The target is a DUF386 family protein from Sphaerochaeta.

Target sequence: MIHDTLDQLVFYAPAIPHLEQIASLDDTGVSIEGMKVVFSQCITTAFDGTFMVHPSKVCVVLTLQGSELLVTTYRRKDQEGTMDEKGFISIEDSEATDVVRSEEGTFTVFMPGEPFAYGIQGEEGPTTIKHLLIVLDET

Starting minibinder sequence: SRRRERLVRILERLLGEKFREDPERGERFYERVRRADFPGALRIYFEFFRERYREHPELARIQRRVFEVLKRLAAAA

Predicted complex (target, then binder):
């Protein structure tokens, strides 16, 4: 997991195709060449032990408005799941092992095979947010 | 400098076991770091982890610390 401020995109961009272009995205949810973009306005929820993973592509969460927790785990057990139409697999894990707070002006990158959940409430409880889920093309 | 050497040793400690499967790639990574070629070092790092994340999910545990050390090395260069 990479978590940093948008002004640091230049440090990572040489290694991750299309990453630097995420700075131009907004709440229209319009995709640009090299990625798929899903915009959501939602209310944060309690973490329920369910993760998602993309086995082959880099995923980025960009919080446009509000604050949310993003969670991952390094204690994933071997678990098979059904791949959805967007290439995500849902996995059950009882424990989050790493957590970051995502706010406006930050980005978070999940590597291929790295499980994550997003839109998670913190101590403030449920709050309204706007965020992007971004799936970067490999090339 | 002593600060740079210390940061490189921290990086080697974080990654030493992870490059055991591909020691040639590990050597190329450290060569780029020593040359202050951080774009090249990052490309090697991501290619390595992209292929191994599924098999070695514990790599996520060290990744934030690795990037922190690399950013400190880049700032010192």
């Amino acid at each position: 997991m990479i978590h940093d401020t948008l002004d640091q995109l230049v440090f990572y961009a040489p290694a991750i195709p299309h990453l630097e272009q995420i700075a131009s995205l907004d709440d229209t949810g319009v995709s640009i060449e090299g990625m798929k973009v899903v915009f959501s306005q939602c209310i944060t929820t309690a973490f329920d032990g369910t993760f998602m993973v993309h086995p082959s592509k880099v995923c980025v969460v960009l919080t446009l408005q509000g604050s949310e927790l993003l969670v991952t785990t390094y204690r994933r057990k071997d678990q098979e799941g059904t791949m959805d139409e967007k290439g995500f697999i849902s996995i059950e894990d009882s424990e989050a092992t790493d957590v970051v707070r995502s706010e406006e002006g930050t980005f978070t990158v999940f590597m291929p095979g790295e499980p994550f959940a997003y839109g998670i409430q913190g101590e403030e409880g449920p709050t309204t947010i706007k965020h992007l889920l971004i799936v970067l093309d490999e090339t | 400098s002593r600060r740079r050497e210390r940061l490189v040793r921290i990086l080697e400690r974080l990654l030493g076991e992870k490059f055991r499967e591909d020691p040639e790639r590990g050597e190329r990574f450290y060569e780029r770091v020593r040359r202050a070629d951080f774009p090249g070092a990052l490309r090697i790092y991501f290619e390595f982890f992209r292929e191994r994340y599924r098999e070695h999910p514990e790599l996520a545990r060290i990744q934030r610390r690795v990037f922190e050390v690399l950013k400190r090395l880049a700032a010192a260069a």

Every structure and binding outcome described here was computed, and none was measured in an experiment.

## Variant 1: R50Q, P57L, Q63A

With R50Q, P57L and Q63A, the binder ranked higher than the starting design and became the baseline. In helix 4, Leu57 kept the proline's contact with target Tyr74 and also reached Arg76, while Ala63 remained marginal. In helix 3, Gln50 gave up the arginine's salt bridge to target Glu138 and its hydrogen bond to the Ser56 backbone. New nonpolar contacts with target Val58 and Met111 may have compensated, but no single substitution could be credited.

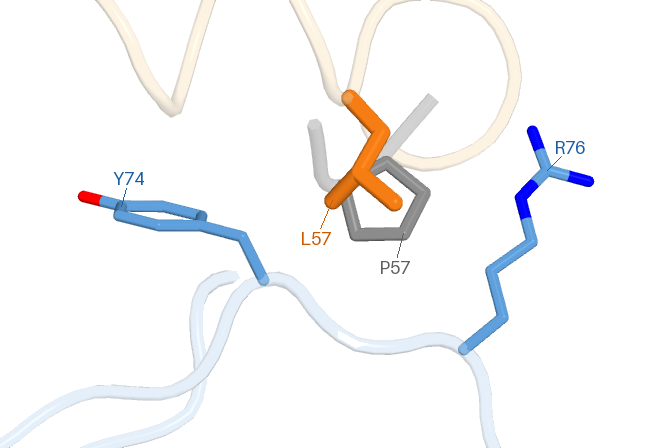
P57L beside target Tyr74 and Arg76, with the old side chain gray, the new one orange and target residues blue. Here and below, any dashes link polar atoms that lie close in one sampled model; the text follows the consensus of the predictions, so the two can differ.

## Variant 2: R64H

R64H was expected to reduce affinity sharply and was dropped. In the baseline, the binder's Arg64 only grazed target Met1, His3 and Val100, yet histidine left the complex without a reliable model. Such light contacts did not explain so large a loss.

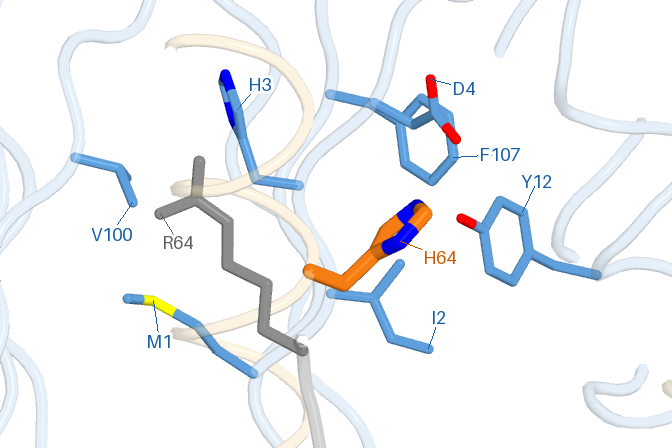
R64H laid onto the earlier pose, near target Met1, His3 and Val100.

## Variant 3: R54K, R64M, K71S

Combining R54K, R64M and K71S gave a binder predicted to bind far more weakly, so the baseline stood. No dependable pose emerged. Both replaced arginines had been peripheral, but Lys71 in helix 4 had formed a salt bridge with target Asp4 and rested against Phe11. Short, neutral serine could probably do neither, although its effect was not isolated.

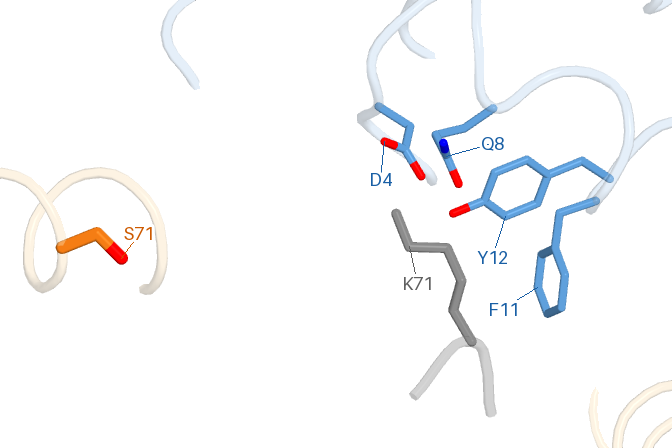
K71S laid onto the earlier pose, near target Asp4, Gln8 and Phe11.

## Variant 4: Q50R, H56D, E68Q

Together, Q50R, H56D and E68Q were expected to enhance affinity, and all were carried forward. The restored Arg50 again paired with negatively charged target Glu138, and the binder's Tyr53 gained a hydrogen bond to the backbone of target Pro55. Binder positions 56 and 68 made no lasting contact before or after. The salt bridge was a plausible contributor, though untested alone.

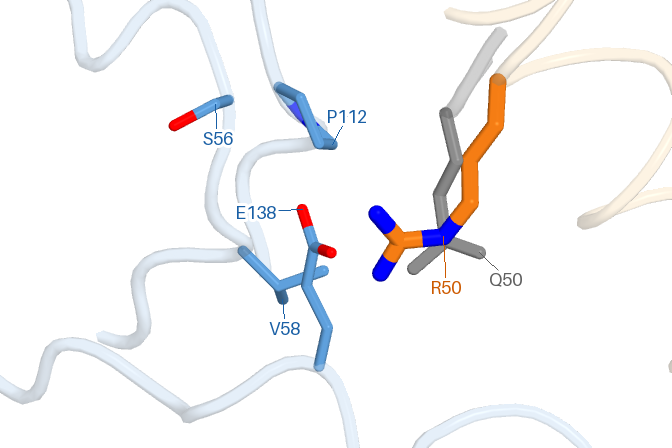
Q50R among target Ser56, Val58, Pro112 and Glu138.

## Variant 5: R50E, A63V, K71Y

The variant carrying R50E, A63V and K71Y ranked far lower and was discarded. It could not be placed with confidence, so any explanation was inference. Glu50 would set like charge against target Glu138, and Tyr71 would forfeit the salt bridge to target Asp4. Val63 added bulk where alanine had skimmed target Met1 and Met111.

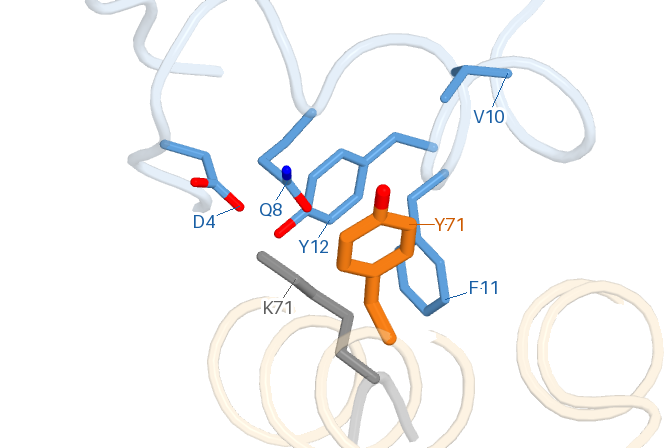
K71Y laid onto the earlier pose, near target Asp4, Gln8 and Phe11.

## Variant 6: F46S

F46S was predicted to bind more tightly and became the baseline. Phe46 in helix 3 had lain against target Ala15, Ile16 and Met111, whereas serine sat against Pro14 and Ala15. The binder shifted: its Arg50 traded the Glu138 salt bridge for contact with target Ala15 and Pro17, and its Tyr53 met target Val58. Removing the large ring apparently let the helix settle into a better fit.

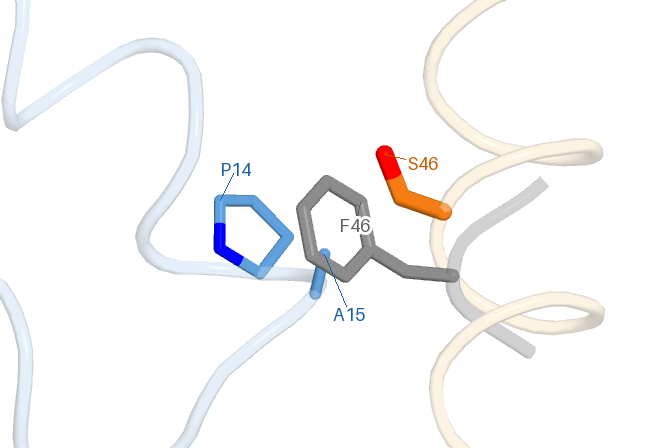
F46S beside target Pro14 and Ala15, with the old binder laid onto the new pose.

## Variant 7: S46P, R64K, K71R

S46P, R64K and K71R produced what was expected to be a much weaker binder, and none was kept. The complex had no trustworthy model. Proline probably disturbed helix 3, since it cannot donate a backbone hydrogen bond. The other substitutions preserved charge but may have altered the fit of binder position 64 against target Met1, or of position 71 against Asp4 and Gln8.

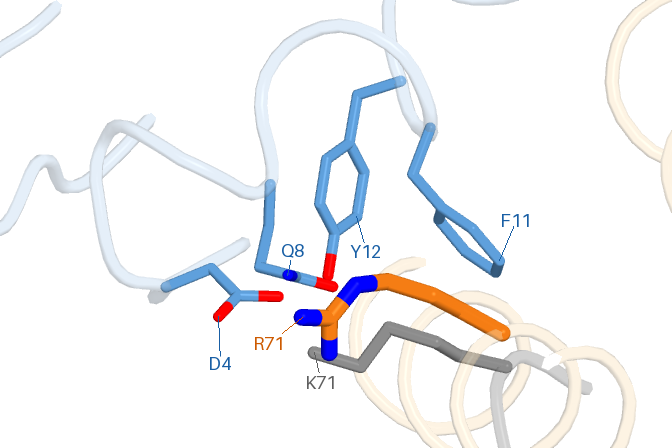
K71R laid onto the earlier pose, near target Asp4, Gln8 and Phe11.

## Variant 8: S46D

On its own, S46D ranked far lower and was rejected. Serine had fitted against target Pro14 and Ala15, while aspartate yielded no convincing pose. Pressing a charge onto this nonpolar patch would likely strip away its water without supplying a partner.

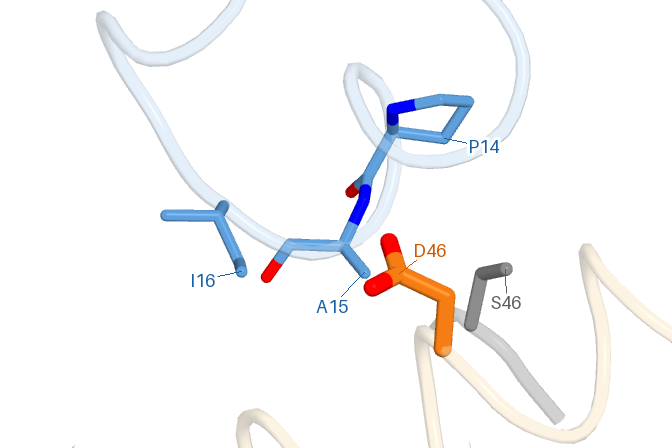
S46D laid onto the earlier pose, near target Pro14, Ala15 and Ile16.

## Variant 9: F49I, R54K, L57N

F49I with R54K and L57N was predicted to bind much more weakly, leaving the baseline unchanged. The binder's Phe49 had touched target Met111, its Arg54 had engaged Ser56 and Glu138, and its Leu57 had leaned on Glu114. None of the replacements held a contact. The pose also shifted, with Ser46 leaving target Pro14 and Arg50 leaving Ala15 and Pro17.

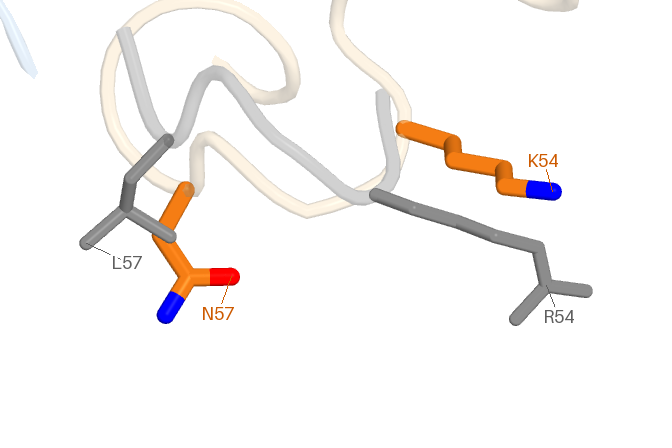
L57N and R54K, with the old binder laid onto the new pose and no target residue close enough to draw.

## Variant 10: F49M, R54H, R64Y

A large drop in affinity was predicted for F49M, R54H and R64Y, which were set aside. Met49 still reached target Met111, but His54 lost the hydrogen bond to the target's Ser56 backbone, and Tyr64 moved from target Met1 to Ile2 and His3. Helix 3 again lost contacts along target Pro14 to Pro17. Both this variant and the previous one replaced Arg54, hinting that this loop residue steadied the pose.

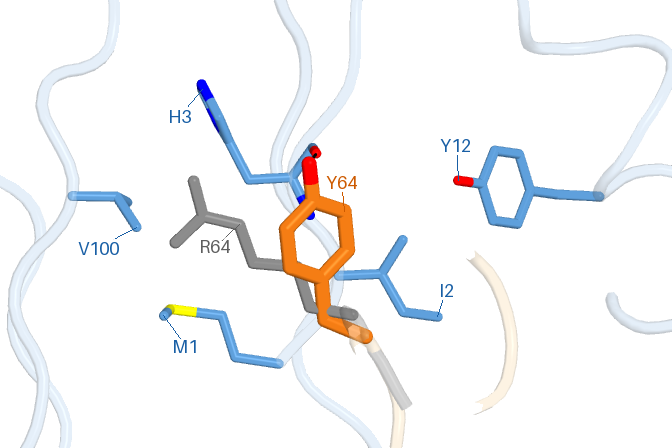
R64Y beside target Met1, Ile2 and His3.

## Variant 11: A36G, A74I

The pair A36G and A74I was expected to be a stronger binder and became the baseline. Loop position 36 stayed clear of the target, while Ile74 in helix 4 newly brushed target Phe11. A larger hydrophobic side chain might suit that aromatic ring, but so faint a contact explained little, and glycine may have contributed indirectly.

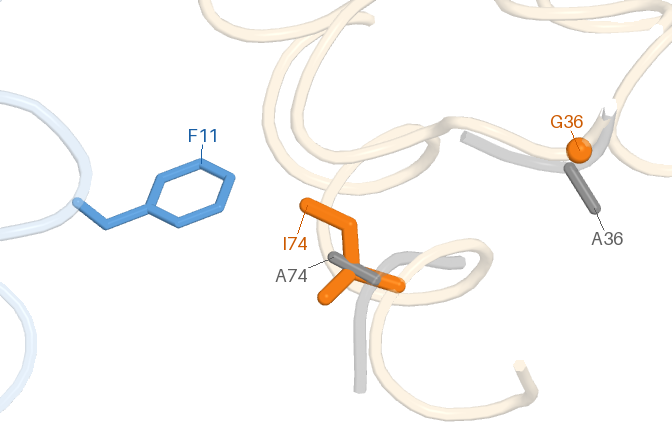
A74I and A36G, shown with target Phe11.

## Variant 12: P39A

P39A ranked about level with the baseline and was not adopted. The binder's Pro39, in helix 3, had lost contact with target Pro14 in variant 6, and alanine made none either. A hydrogen bond from binder Arg54 to the target's Glu138 backbone disappeared at no evident cost.

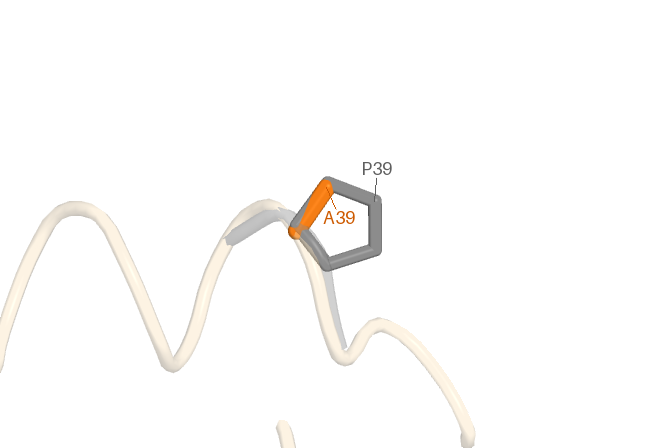
P39A, with no target residue close enough to draw.

## Variant 13: L57K

L57K was expected to reduce affinity greatly and was not retained. Leucine had rested against target Glu114, but lysine made no stable contact despite its opposite charge. The binder slid, separating its Arg50 from target Ala15 and its Tyr53 from Val58. Leucine's nonpolar shape seemed more useful here than a possible charge pair.

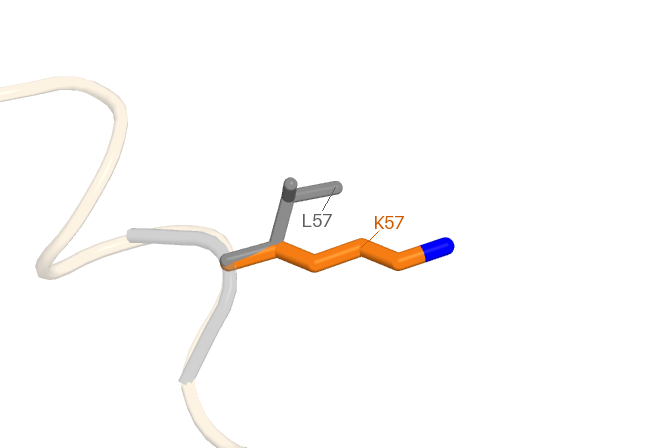
L57K, with the old binder laid onto the new pose and no target residue close enough to draw.

## Variant 14: S46D, R61Q, A63M

With S46D, R61Q and A63M, the design ranked far lower, and the baseline remained. It adopted a different pose, losing the contacts of binder position 46 with target Pro14 and Ala15, position 61 with Tyr74, and position 63 with Ile2. Because S46D had been very damaging alone, little could be concluded about the other substitutions.

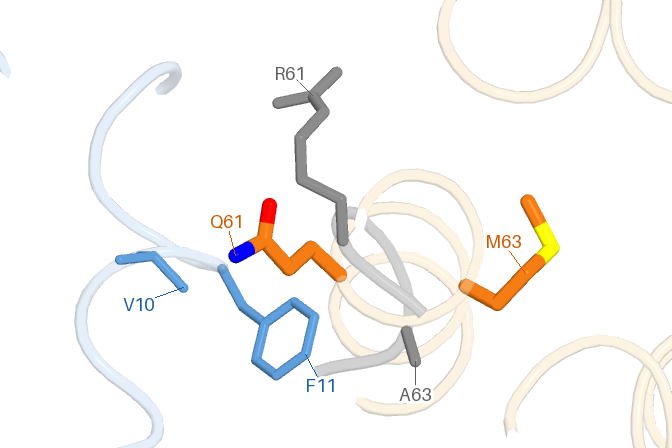
R61Q and A63M near target Val10 and Phe11, with the old binder laid onto the new pose.

## Variant 15: R64Y

R64Y alone was predicted to bind more weakly and was dropped. Tyrosine preserved the backbone-to-backbone hydrogen bond with target Met1, but lay against Ile2 and His3 instead of Met1. A long, flexible side chain may fit the target's N-terminus better than a ring, consistent with the earlier histidine result.

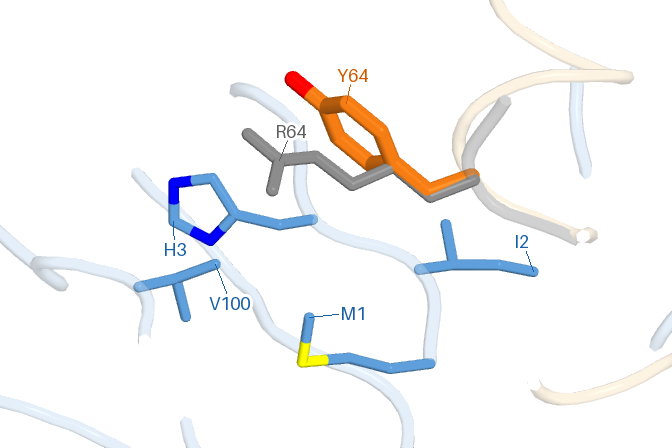
R64Y beside target Met1, Ile2, His3 and Val100.

## Variant 16: L42A, F67G, L70Y

L42A, F67G and L70Y were together expected to give a far weaker binder and were discarded. No credible complex was modelled. The binder's Leu42 had covered target Phe11, and its Phe67 had nestled among Ile2, Phe11, Tyr12 and Ala15. Shrinking both probably hollowed out this hydrophobic cluster, and tyrosine at the peripheral position 70 did not rescue it.

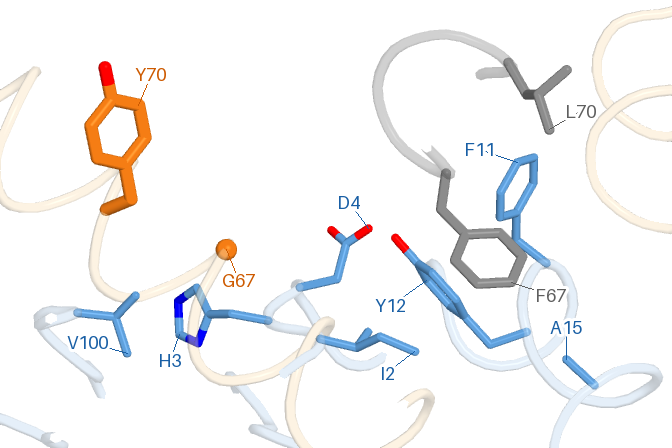
L70Y and F67G laid onto the earlier pose, near target Ile2, Phe11, Tyr12 and Ala15.

## Variant 17: L42R

L42R ranked far below the baseline, which was kept. The binding mode became uncertain once this helix 3 leucine was replaced. A long, charged side chain was presumably a poor substitute for its hydrophobic contact with target Phe11.

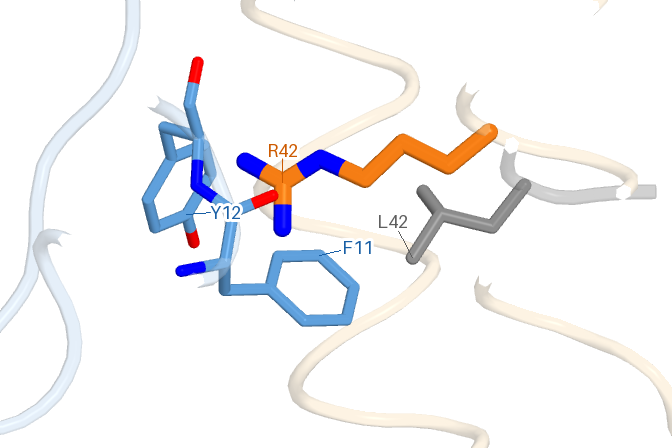
L42R laid onto the earlier pose, near target Phe11 and Tyr12.

## Variant 18: L42A, Y53V, L57T

The combination of L42A, Y53V and L57T was predicted to bind far more weakly and was rejected. The binder docked differently: Ala42 left target Phe11, Val53 abandoned Val58, Met111 and Pro112 for Phe11 and Tyr12, and Thr57 left Glu114. The smaller side chains probably could not hold the original arrangement.

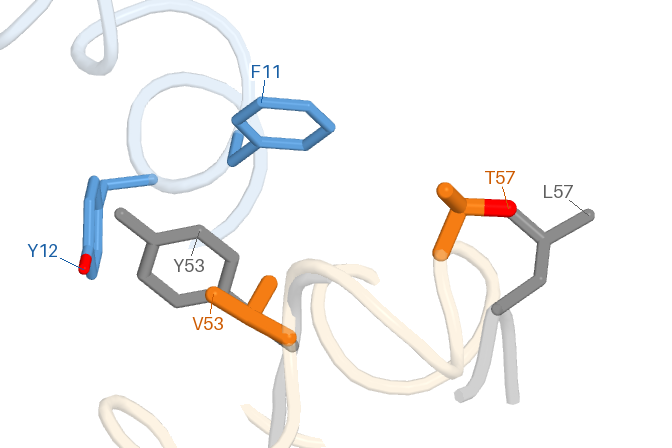
Y53V and L57T near target Phe11 and Tyr12, with the old binder laid onto the new pose.

## Variant 19: L70I

L70I was expected to reduce affinity steeply and was not kept. Leu70 in helix 4 had only skimmed target Phe11, yet its isomer gave no reliable pose. The contacts did not account for this, though isoleucine's branching near the backbone may have disturbed the binder's own packing.

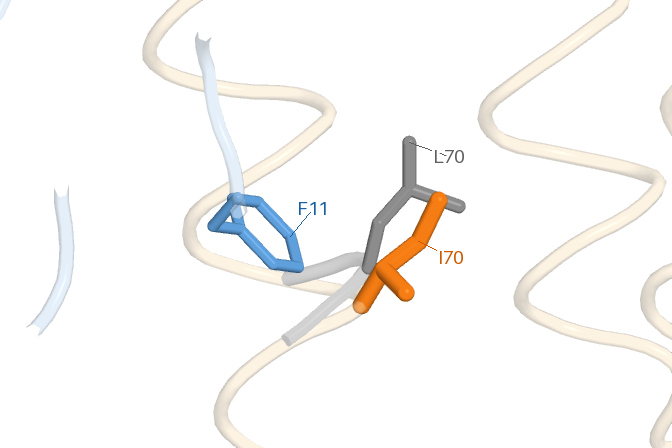
L70I laid onto the earlier pose, near target Phe11.

## Lessons from the interface

Variant 11 was the best design overall, ranking far above the start with a confidently modelled interface. It carried A36G, F46S, H56D, P57L, Q63A, E68Q and A74I.

Final sequence: SRRRERLVRILERLLGEKFREDPERGERFYERVRRGDFPGALRIYSEFFRERYREDLELARIARRVFQVLKRLIAAA

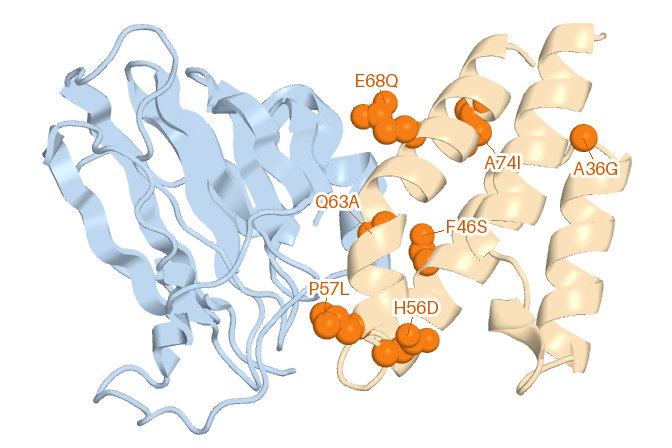
The final complex, with the target pale blue, the binder pale orange and side chains that differ from the start as orange spheres.

The predictions favored hydrophobic coverage of target Ile2, Phe11, Tyr12 and Ala15, supplied by binder Leu42 and Phe67, with a small Ala63 beside Ile2. At the edge of this patch, binder Lys71 offered a positive charge to target Asp4 and a hydrogen bond to Gln8. Binder Arg64 lay along target Met1, where Ala60 and Arg64 both made backbone hydrogen bonds.

Against target Pro14 and Ala15, the models preferred small, neutral serine at binder position 46, with Arg50 lying over Ala15 and Pro17. Farther along, the aromatic binder residues Phe49 and Tyr53 covered the target surface around Val58, Met111 and Pro112. Binder Leu57 met target Glu114, while Arg54 and Arg61 reached Glu138 and Tyr74, respectively. Several of these positions were changed only in combination or not at all, so their individual requirements remained tentative.

The predictions disfavored arginine at binder position 42, aspartate or bulky phenylalanine at 46, lysine at 57, rings at 64 and isoleucine at 70. Overall, they favored a close nonpolar fit across the middle of the interface, with charged groups left at its edges.